A binder for this site has to solve a problem of mixed chemistry. The surface is built largely from helices, with adjoining strands and loops, and its nonpolar side chains lie among lysines, glutamates and aspartates. Covering such a surface means displacing water from charged groups as well as greasy ones. The target is 6-carboxy-5,6,7,8-tetrahydropterin synthase from Halobacteriovoraceae. Every structure and binding outcome here is computed, and none is measured.

Target sequence: MQKFTSTKLLRGYPCTHRQWKAESHCRFVHGYSRDFYFEFACKELTKEGWVVDFGSFKEIKAWLSHMFDHTFLASHDDPALNHFKQLDKEGIIQLRQLPNAGMEGTAQFVFDQVSKMIDEMTNGRAWVTKVEVRENEKNSAYLENDNPSSERV

The starting design is a 93-residue minibinder: NQDEEEMRLLEYLLSQPSKRFIRAYRLFQEGRYDAVEEVRRIKKEAKEAAEEVLSKIKSPSHKRDARKLTSLYMEAIDELLEDMKEALRKLNQ

Computed backbone of the complex, before any changes:
């Protein structure tokens, strides 16, 4: 049985973060307008001939905007986390916590969440096979897993 | 943490789109305006459920985040509605 693949590039998510363990300038708070590239697969198309349905990307976009539009990303283990929580309470930042706020950790986080969304939206018919997070022309990180979401546990 | 549990419930409620939109997609594919009313019904129900969850969130910053999430999802549904209405208008002219 053949497998159909489709792609989507969602651009323009300005957010900030730091990689607190880094020796480089990345240990300081900094930001990029991030882009998210997705690959989806299915074995059976919709009636319209799509891998992912009409309207599905609007919900993914809403979630991405909640997480990555004018937000500050902090790792759960960041030693400055209590300071960031205070800034959030004061309305100076919109704090979002991830296990790993670096590019690779963001790719994993987005992969997991969007995989859940696609699985629920399509009742397992389609799944995410790749997420790439791009911070600029030169740098990106990605996660690939060709298996359907139900087989990954 | 109680707020975190409510935030997860809210995200779940707002991101249950495909099962809720199945009938709307069928009607839309048939060129029927009933598709628009089905999406409106889904939006109303999602908003009411979200407002109930929002009422249980205590922290001001969590409530701010919950309102942002809800607003973004409602805007996404509004965009779907406008696209759907325009497509149906063209089809029926």
């Amino acid at each position: 049985m053949q497998k159909f693949t489709s792609t989507k590039l969602l651009r323009g998510y300005p957010c900030t973060h730091r990689q607190w363990k880094a020796e480089s300038h990345c240990r300081f708070v900094h930001g990029y307008s991030r882009d998210f590239y997705f690959e989806f697969a299915c074995k059976e198309l919709t009636k319209e001939g799509w891998v992912v349905d009409f309207g599905s990307f609007k919900e993914i976009k809403a979630w991405l905007s909640h997480m990555f539009d004018h937000t500050f990303l902090a790792s759960h283990d960041d030693p400055a986390l209590n300071h960031f929580k205070q800034l959030d309470k004061e309305g100076i930042i919109q704090l979002r916590q991830l296990p790993n706020a670096g590019m690779e950790g963001t790719a994993q986080f987005v992969f997991d969440q969007v995989s859940k969304m696609i699985d629920e939206m399509t009742n397992g018919r389609a799944w995410v096979t790749k997420v790439e997070v791009r911070e600029n022309e030169k740098n990106s990180a990605y996660l690939e897993n060709d298996n359907p979401s139900s087989e990954r546990v | 943490n109680q707020d975190e549990e409510e935030m997860r419930l809210l995200e779940y409620l707002l991101s249950q789109p495909s099962k809720r939109f199945i009938r709307a997609y069928r009607l839309f594919q048939e060129g029927r305006y009933d598709a628009v009313e089905e999406v409106r019904r889904i939006k109303k129900e999602a908003k009411e459920a979200a407002e109930e969850v929002l009422s249980k969130i205590k922290s001001p910053s969590h409530k701010r985040d919950a309102r942002k999430l809800t607003s973004l999802y409602m805007e996404a549904i509004d965009e779907l509605l406008e696209d759907m209405k325009e497509a149906l208008r063209k089809l029926n002219q």

The binder meets the target with helices 1 and 3. Each mutant is compared with the parent sequence, meaning the best design up to that point.

K19M, placed in helix 1 of the starting design, shifts predicted binding unfavorably. The binder's lysine only grazes the target's E120, yet with methionine there is no reliable bound pose. So light a contact does not explain the decline, although the positive charge may be useful near an acidic residue even without a salt bridge.

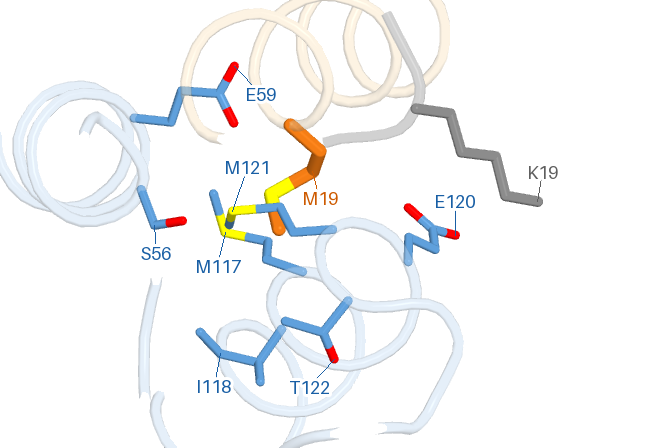
K19M laid onto the parent pose near target E59, M117, E120 and M121, with the old side chain gray, the new one orange and target residues blue. Each close-up shows one of several predicted models, with close polar atoms joined by dashes; a bond that most other predictions lack is treated as absent in the text.

The computed verdict on A76L is greatly reduced binding. The binder's A76, in helix 3, rests against the target's K58, and the leucine mutant finds no dependable placement. Alanine lets helices approach closely, so a likely reading is that the larger, branched side chain has no room.

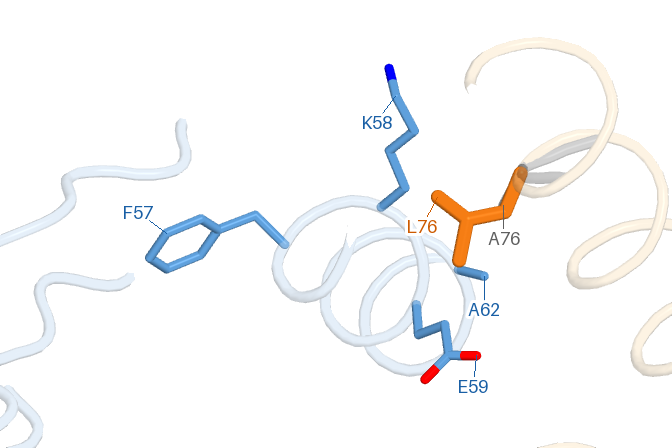
A76L laid onto the parent pose beside target K58, E59 and A62.

When D65L is introduced into helix 3, predicted binding declines sharply. The binder's aspartate forms a salt bridge with the target's R96 while lying near the like-charged target D88. Leucine would remove both the attraction and the repulsion, and it yields no credible pose. The pairing with arginine seems to be worth more than the repulsion costs.

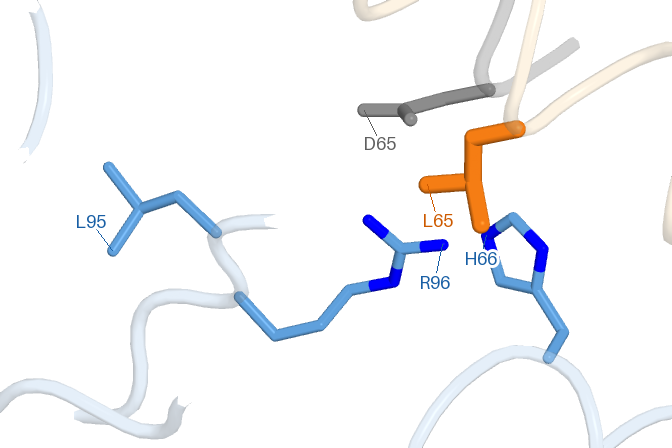
D65L laid onto the parent pose near target H66, L95 and R96.

If the binder is given M7E, it is expected to bind the target better. The methionine, in helix 1, has no lasting contact, whereas the glutamate just reaches the target's K85. The pose also shifts. Binder F21 now packs against target K58, and binder I22 against target E120. Binder S18 trades its hydrogen bonds to the backbone of target E120 and M121 for one from its own backbone to target E59, which binder P17 leaves. The gain may reflect this reseating as much as the attraction to lysine. M7E is carried forward into the parent sequence.

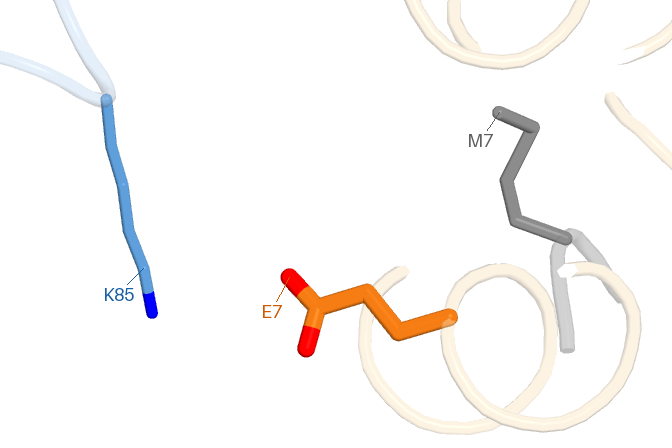
M7E near target K85, with the earlier binder laid onto the new pose.

In the modelling, Y25S appears to be neutral. The binder's tyrosine, in helix 1, lies across the target's D53, G55, S56 and M121, while serine only skims the first three. Binder S18 loses its backbone bond to target E59, but binder Q29 settles against target D53 and binder R64 bonds to the backbone of target I93. These adjustments may offset the missing ring. The parent sequence keeps tyrosine.

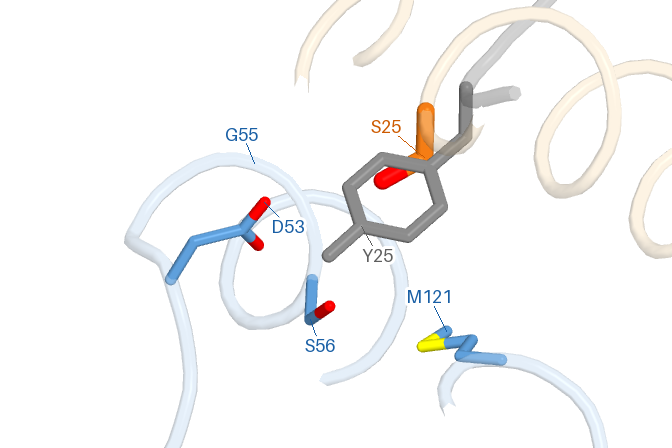
Y25S beside target D53, G55, S56 and M121.

A76D is predicted to be far weaker than the parent sequence. An aspartate might seem a natural partner for the target's K58, which the alanine touches, but no convincing pose emerges. As with leucine, added bulk is a plausible cause, perhaps worsened here by burying a charge near the target's E59.

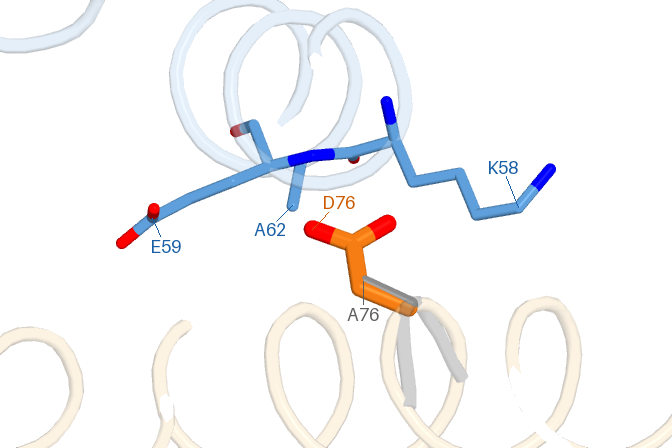
A76D laid onto the parent pose beside target K58, E59 and A62.

L69I, placed in helix 3, leaves predicted binding about where it was. Leucine and isoleucine both sit against the target's H66. They have the same volume and differ in branching, a distinction this contact seems to tolerate. The edit is not carried forward.

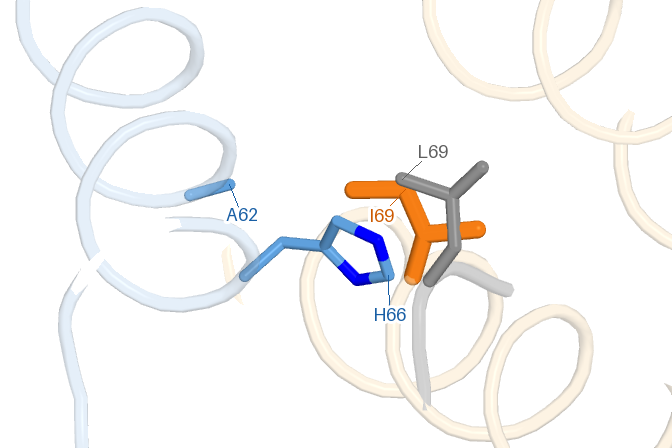
L69I next to target A62 and H66.

The computed verdict on Y73F is essentially unchanged binding. With or without its hydroxyl, the binder's helix 3 ring lies against the target's E59 and A62. This suggests that the ring provides most of what the position contributes in this pose. Tyrosine stays.

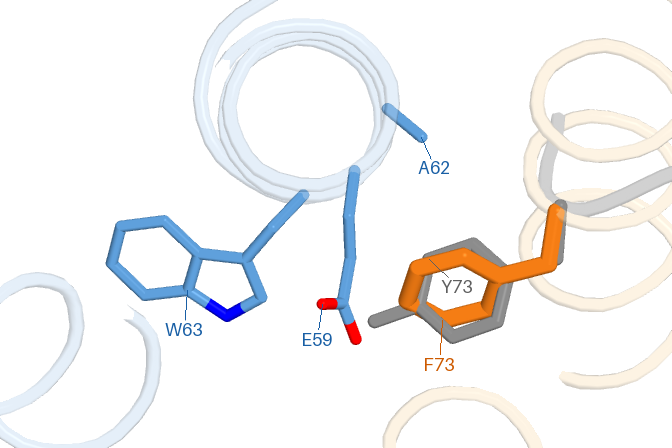
Y73F among target E59, A62 and W63.

When Q29F is introduced into helix 1, modelled binding declines. The glutamine brushes the target's K47 and M121, whereas phenylalanine packs against the target's D53, and binder R64 gains a bond to the backbone of target I93. More contact is not necessarily better contact: the ring may shield the aspartate from water while offering no hydrogen bond in return.

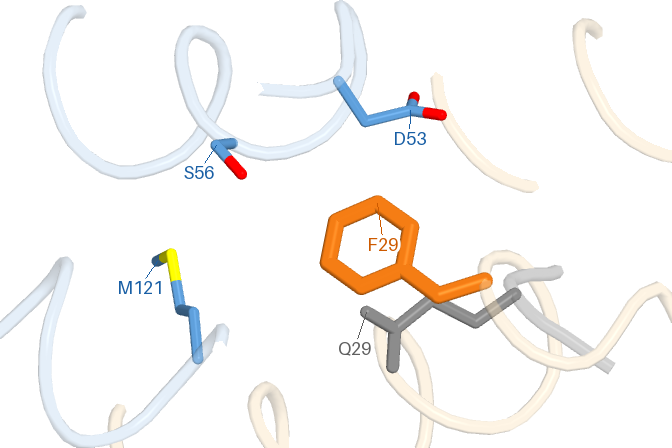
Q29F near target D53, S56 and M121.

If the binder is given S15D, it is predicted to bind much better. The serine, in helix 1, hydrogen bonds to the target's K116 through its backbone, while aspartate forms a salt bridge with that lysine. Elsewhere, binder E7 now forms a salt bridge with target K85, binder L14 packs against target W63, and binder R64 bonds to the backbone of target I93, although the backbone bond from binder S18 to target E59 goes. A well-placed charge pair appears to settle the surrounding interface. S15D joins M7E in the parent sequence.

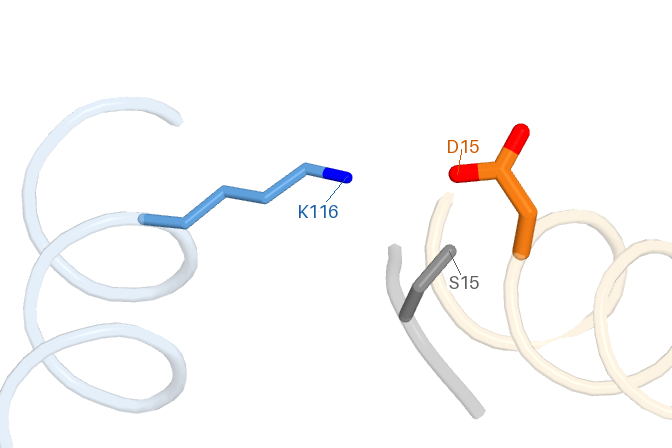
S15D beside target K116, with the earlier binder laid onto the new pose.

In the predictions, L69F appears to compromise binding. Phenylalanine still meets the target's H66, but binder L14 moves from target W63 to H66. The salt bridge between binder E7 and target K85 disappears, as does the hydrogen bond from binder Y25 to target S56. Since isoleucine is tolerated, the larger ring probably disturbs how helix 1 sits.

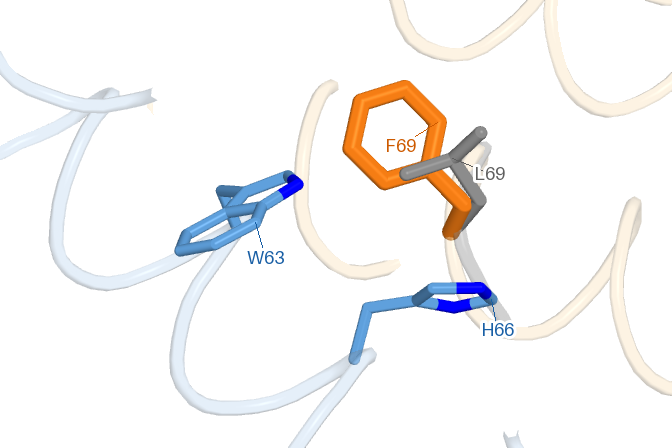
L69F next to target W63 and H66.

Against the parent sequence, F28Y is computed to be roughly equivalent. Neither ring at this helix 1 position keeps a contact with the target, so the added hydroxyl has no evident partner there. Phenylalanine is retained.

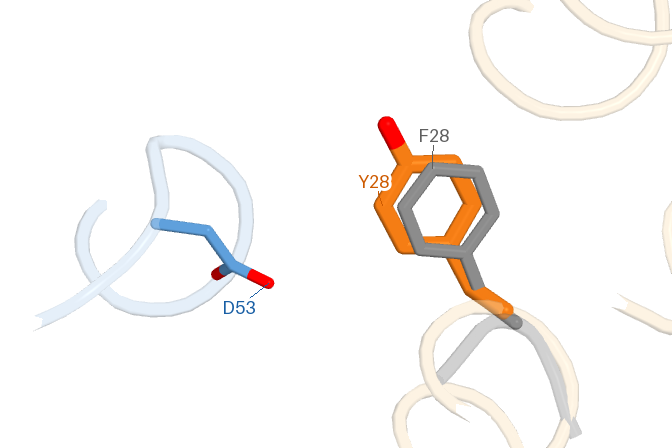
F28Y with target D53 drawn nearby.

S18K, placed in helix 1, shifts predicted binding very unfavorably. The serine hydrogen bonds to the target's E59. Lysine forms salt bridges with both target E59 and E120, and binder R64 gains a bond to the backbone of target D88. However, binder E7, L14 and D15 lose their contacts with target K85, W63 and K116, respectively. The long side chain seems to secure its own partners by displacing more valuable ones, which is why an edit must be judged across the whole interface.

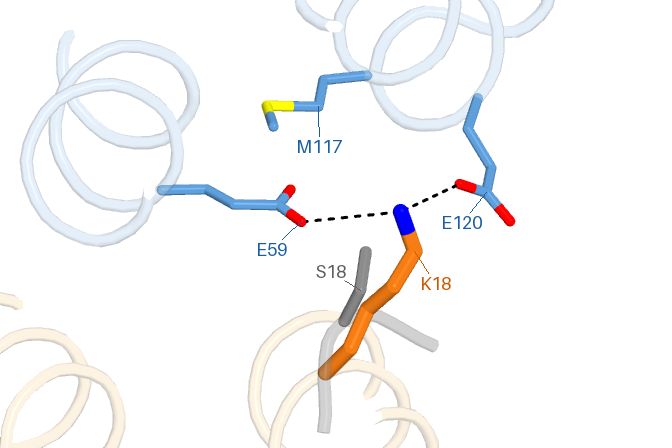
S18K among target E59, M117 and E120.

The computed verdict on R64Y is much reduced binding. The arginine, in helix 3, forms a salt bridge with the target's D88, bonds to the backbone of target I93 and rests on target Q94, despite the like charge of target R96 nearby. Tyrosine keeps only the Q94 packing. Binder S61 gains a bond to the backbone of target D88, and binder K68 pairs with target D69, but binder E7, L14 and D15 again lose their partners. Arginine's charge and hydrogen bond donors may thus help position the entire binder.

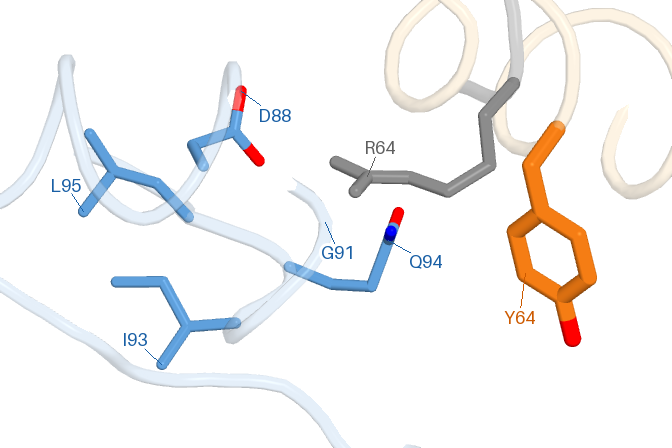
R64Y among target D88, G91, I93, Q94 and L95.

When Y73N is introduced into the parent sequence, predicted binding falls steeply. In this parent the tyrosine hydrogen bonds to the target's E59 as well as packing against it and target A62. Asparagine scarcely reaches A62, and binder Y25 goes from hydrogen bonding with target S56 to simply resting on it. Given the earlier tolerance for phenylalanine, the lost ring surface is the likelier cause.

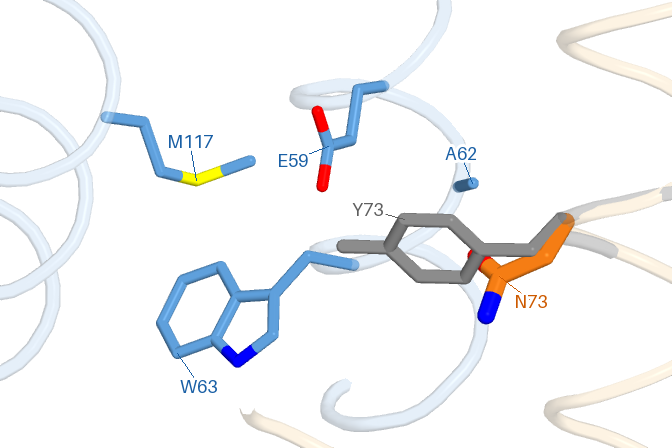
Y73N among target E59, A62, W63 and M117.

If the binder is given A76M, it is expected to bind far worse. Methionine extends the alanine's contact with target K58 to target E59, and binder E79 gains a salt bridge with K58. Yet binder Y25 loses its bond to target S56, binder R64 its bond to the backbone of target I93, and binder K68 its packing on target H66. Even a flexible side chain appears to wedge the interface out of position, consistent with the leucine and aspartate results.

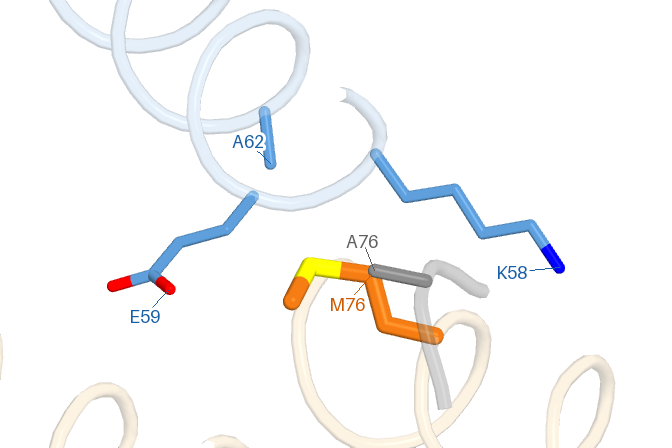
A76M beside target K58, E59 and A62.

In the modelling, E79L appears to weaken binding. Both side chains lie against the target's K58 from helix 3, so the contacts alone do not explain the difference. Glutamate may offer an attraction to the lysine, even without a steady salt bridge, that leucine cannot.

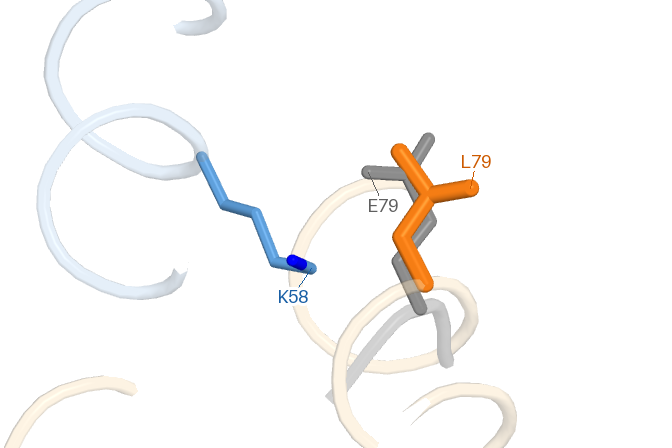
E79L next to target K58.

The best design overall is M7E+S15D, which has a confidently modelled interface and is predicted to bind far better than the start.

Final sequence: NQDEEEERLLEYLLDQPSKRFIRAYRLFQEGRYDAVEEVRRIKKEAKEAAEEVLSKIKSPSHKRDARKLTSLYMEAIDELLEDMKEALRKLNQ

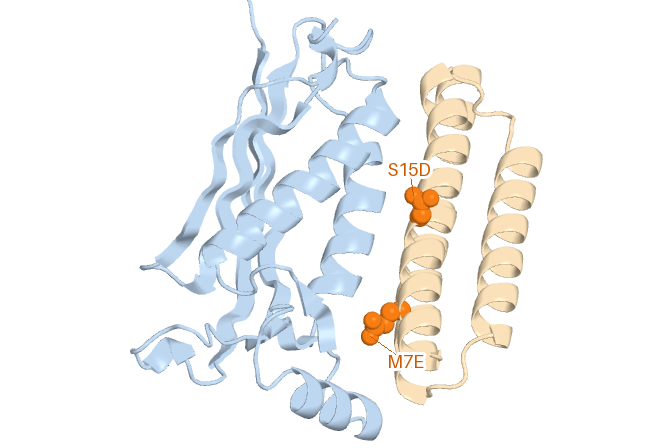
The final complex, with the target pale blue, the binder pale orange and the M7E+S15D side chains as orange spheres.

For this target, the predictions favor acidic side chains on binder helix 1 that reach the target's lysines: above all D15 for K116, along with E7 for K85. On helix 3 they favor keeping binder R64 opposite target D88, binder D65 opposite target R96, and binder E79 beside target K58. Between these charges, fit appears to matter most. Binder position 76 does best with alanine, position 73 with an aromatic ring over target E59 and A62, and position 69 with leucine or isoleucine against target H66. Binder position 18 prefers its small serine to lysine, while positions 25 and 28 tolerate the edits tried.

The predictions argue against adding bulk at binder positions 18, 69 and 76, replacing the charges at 19, 64, 65 and 79 with uncharged, greasier side chains, or laying a nonpolar ring at 29 against target D53. They favor charges that find a partner while leaving the close packing of both helices intact.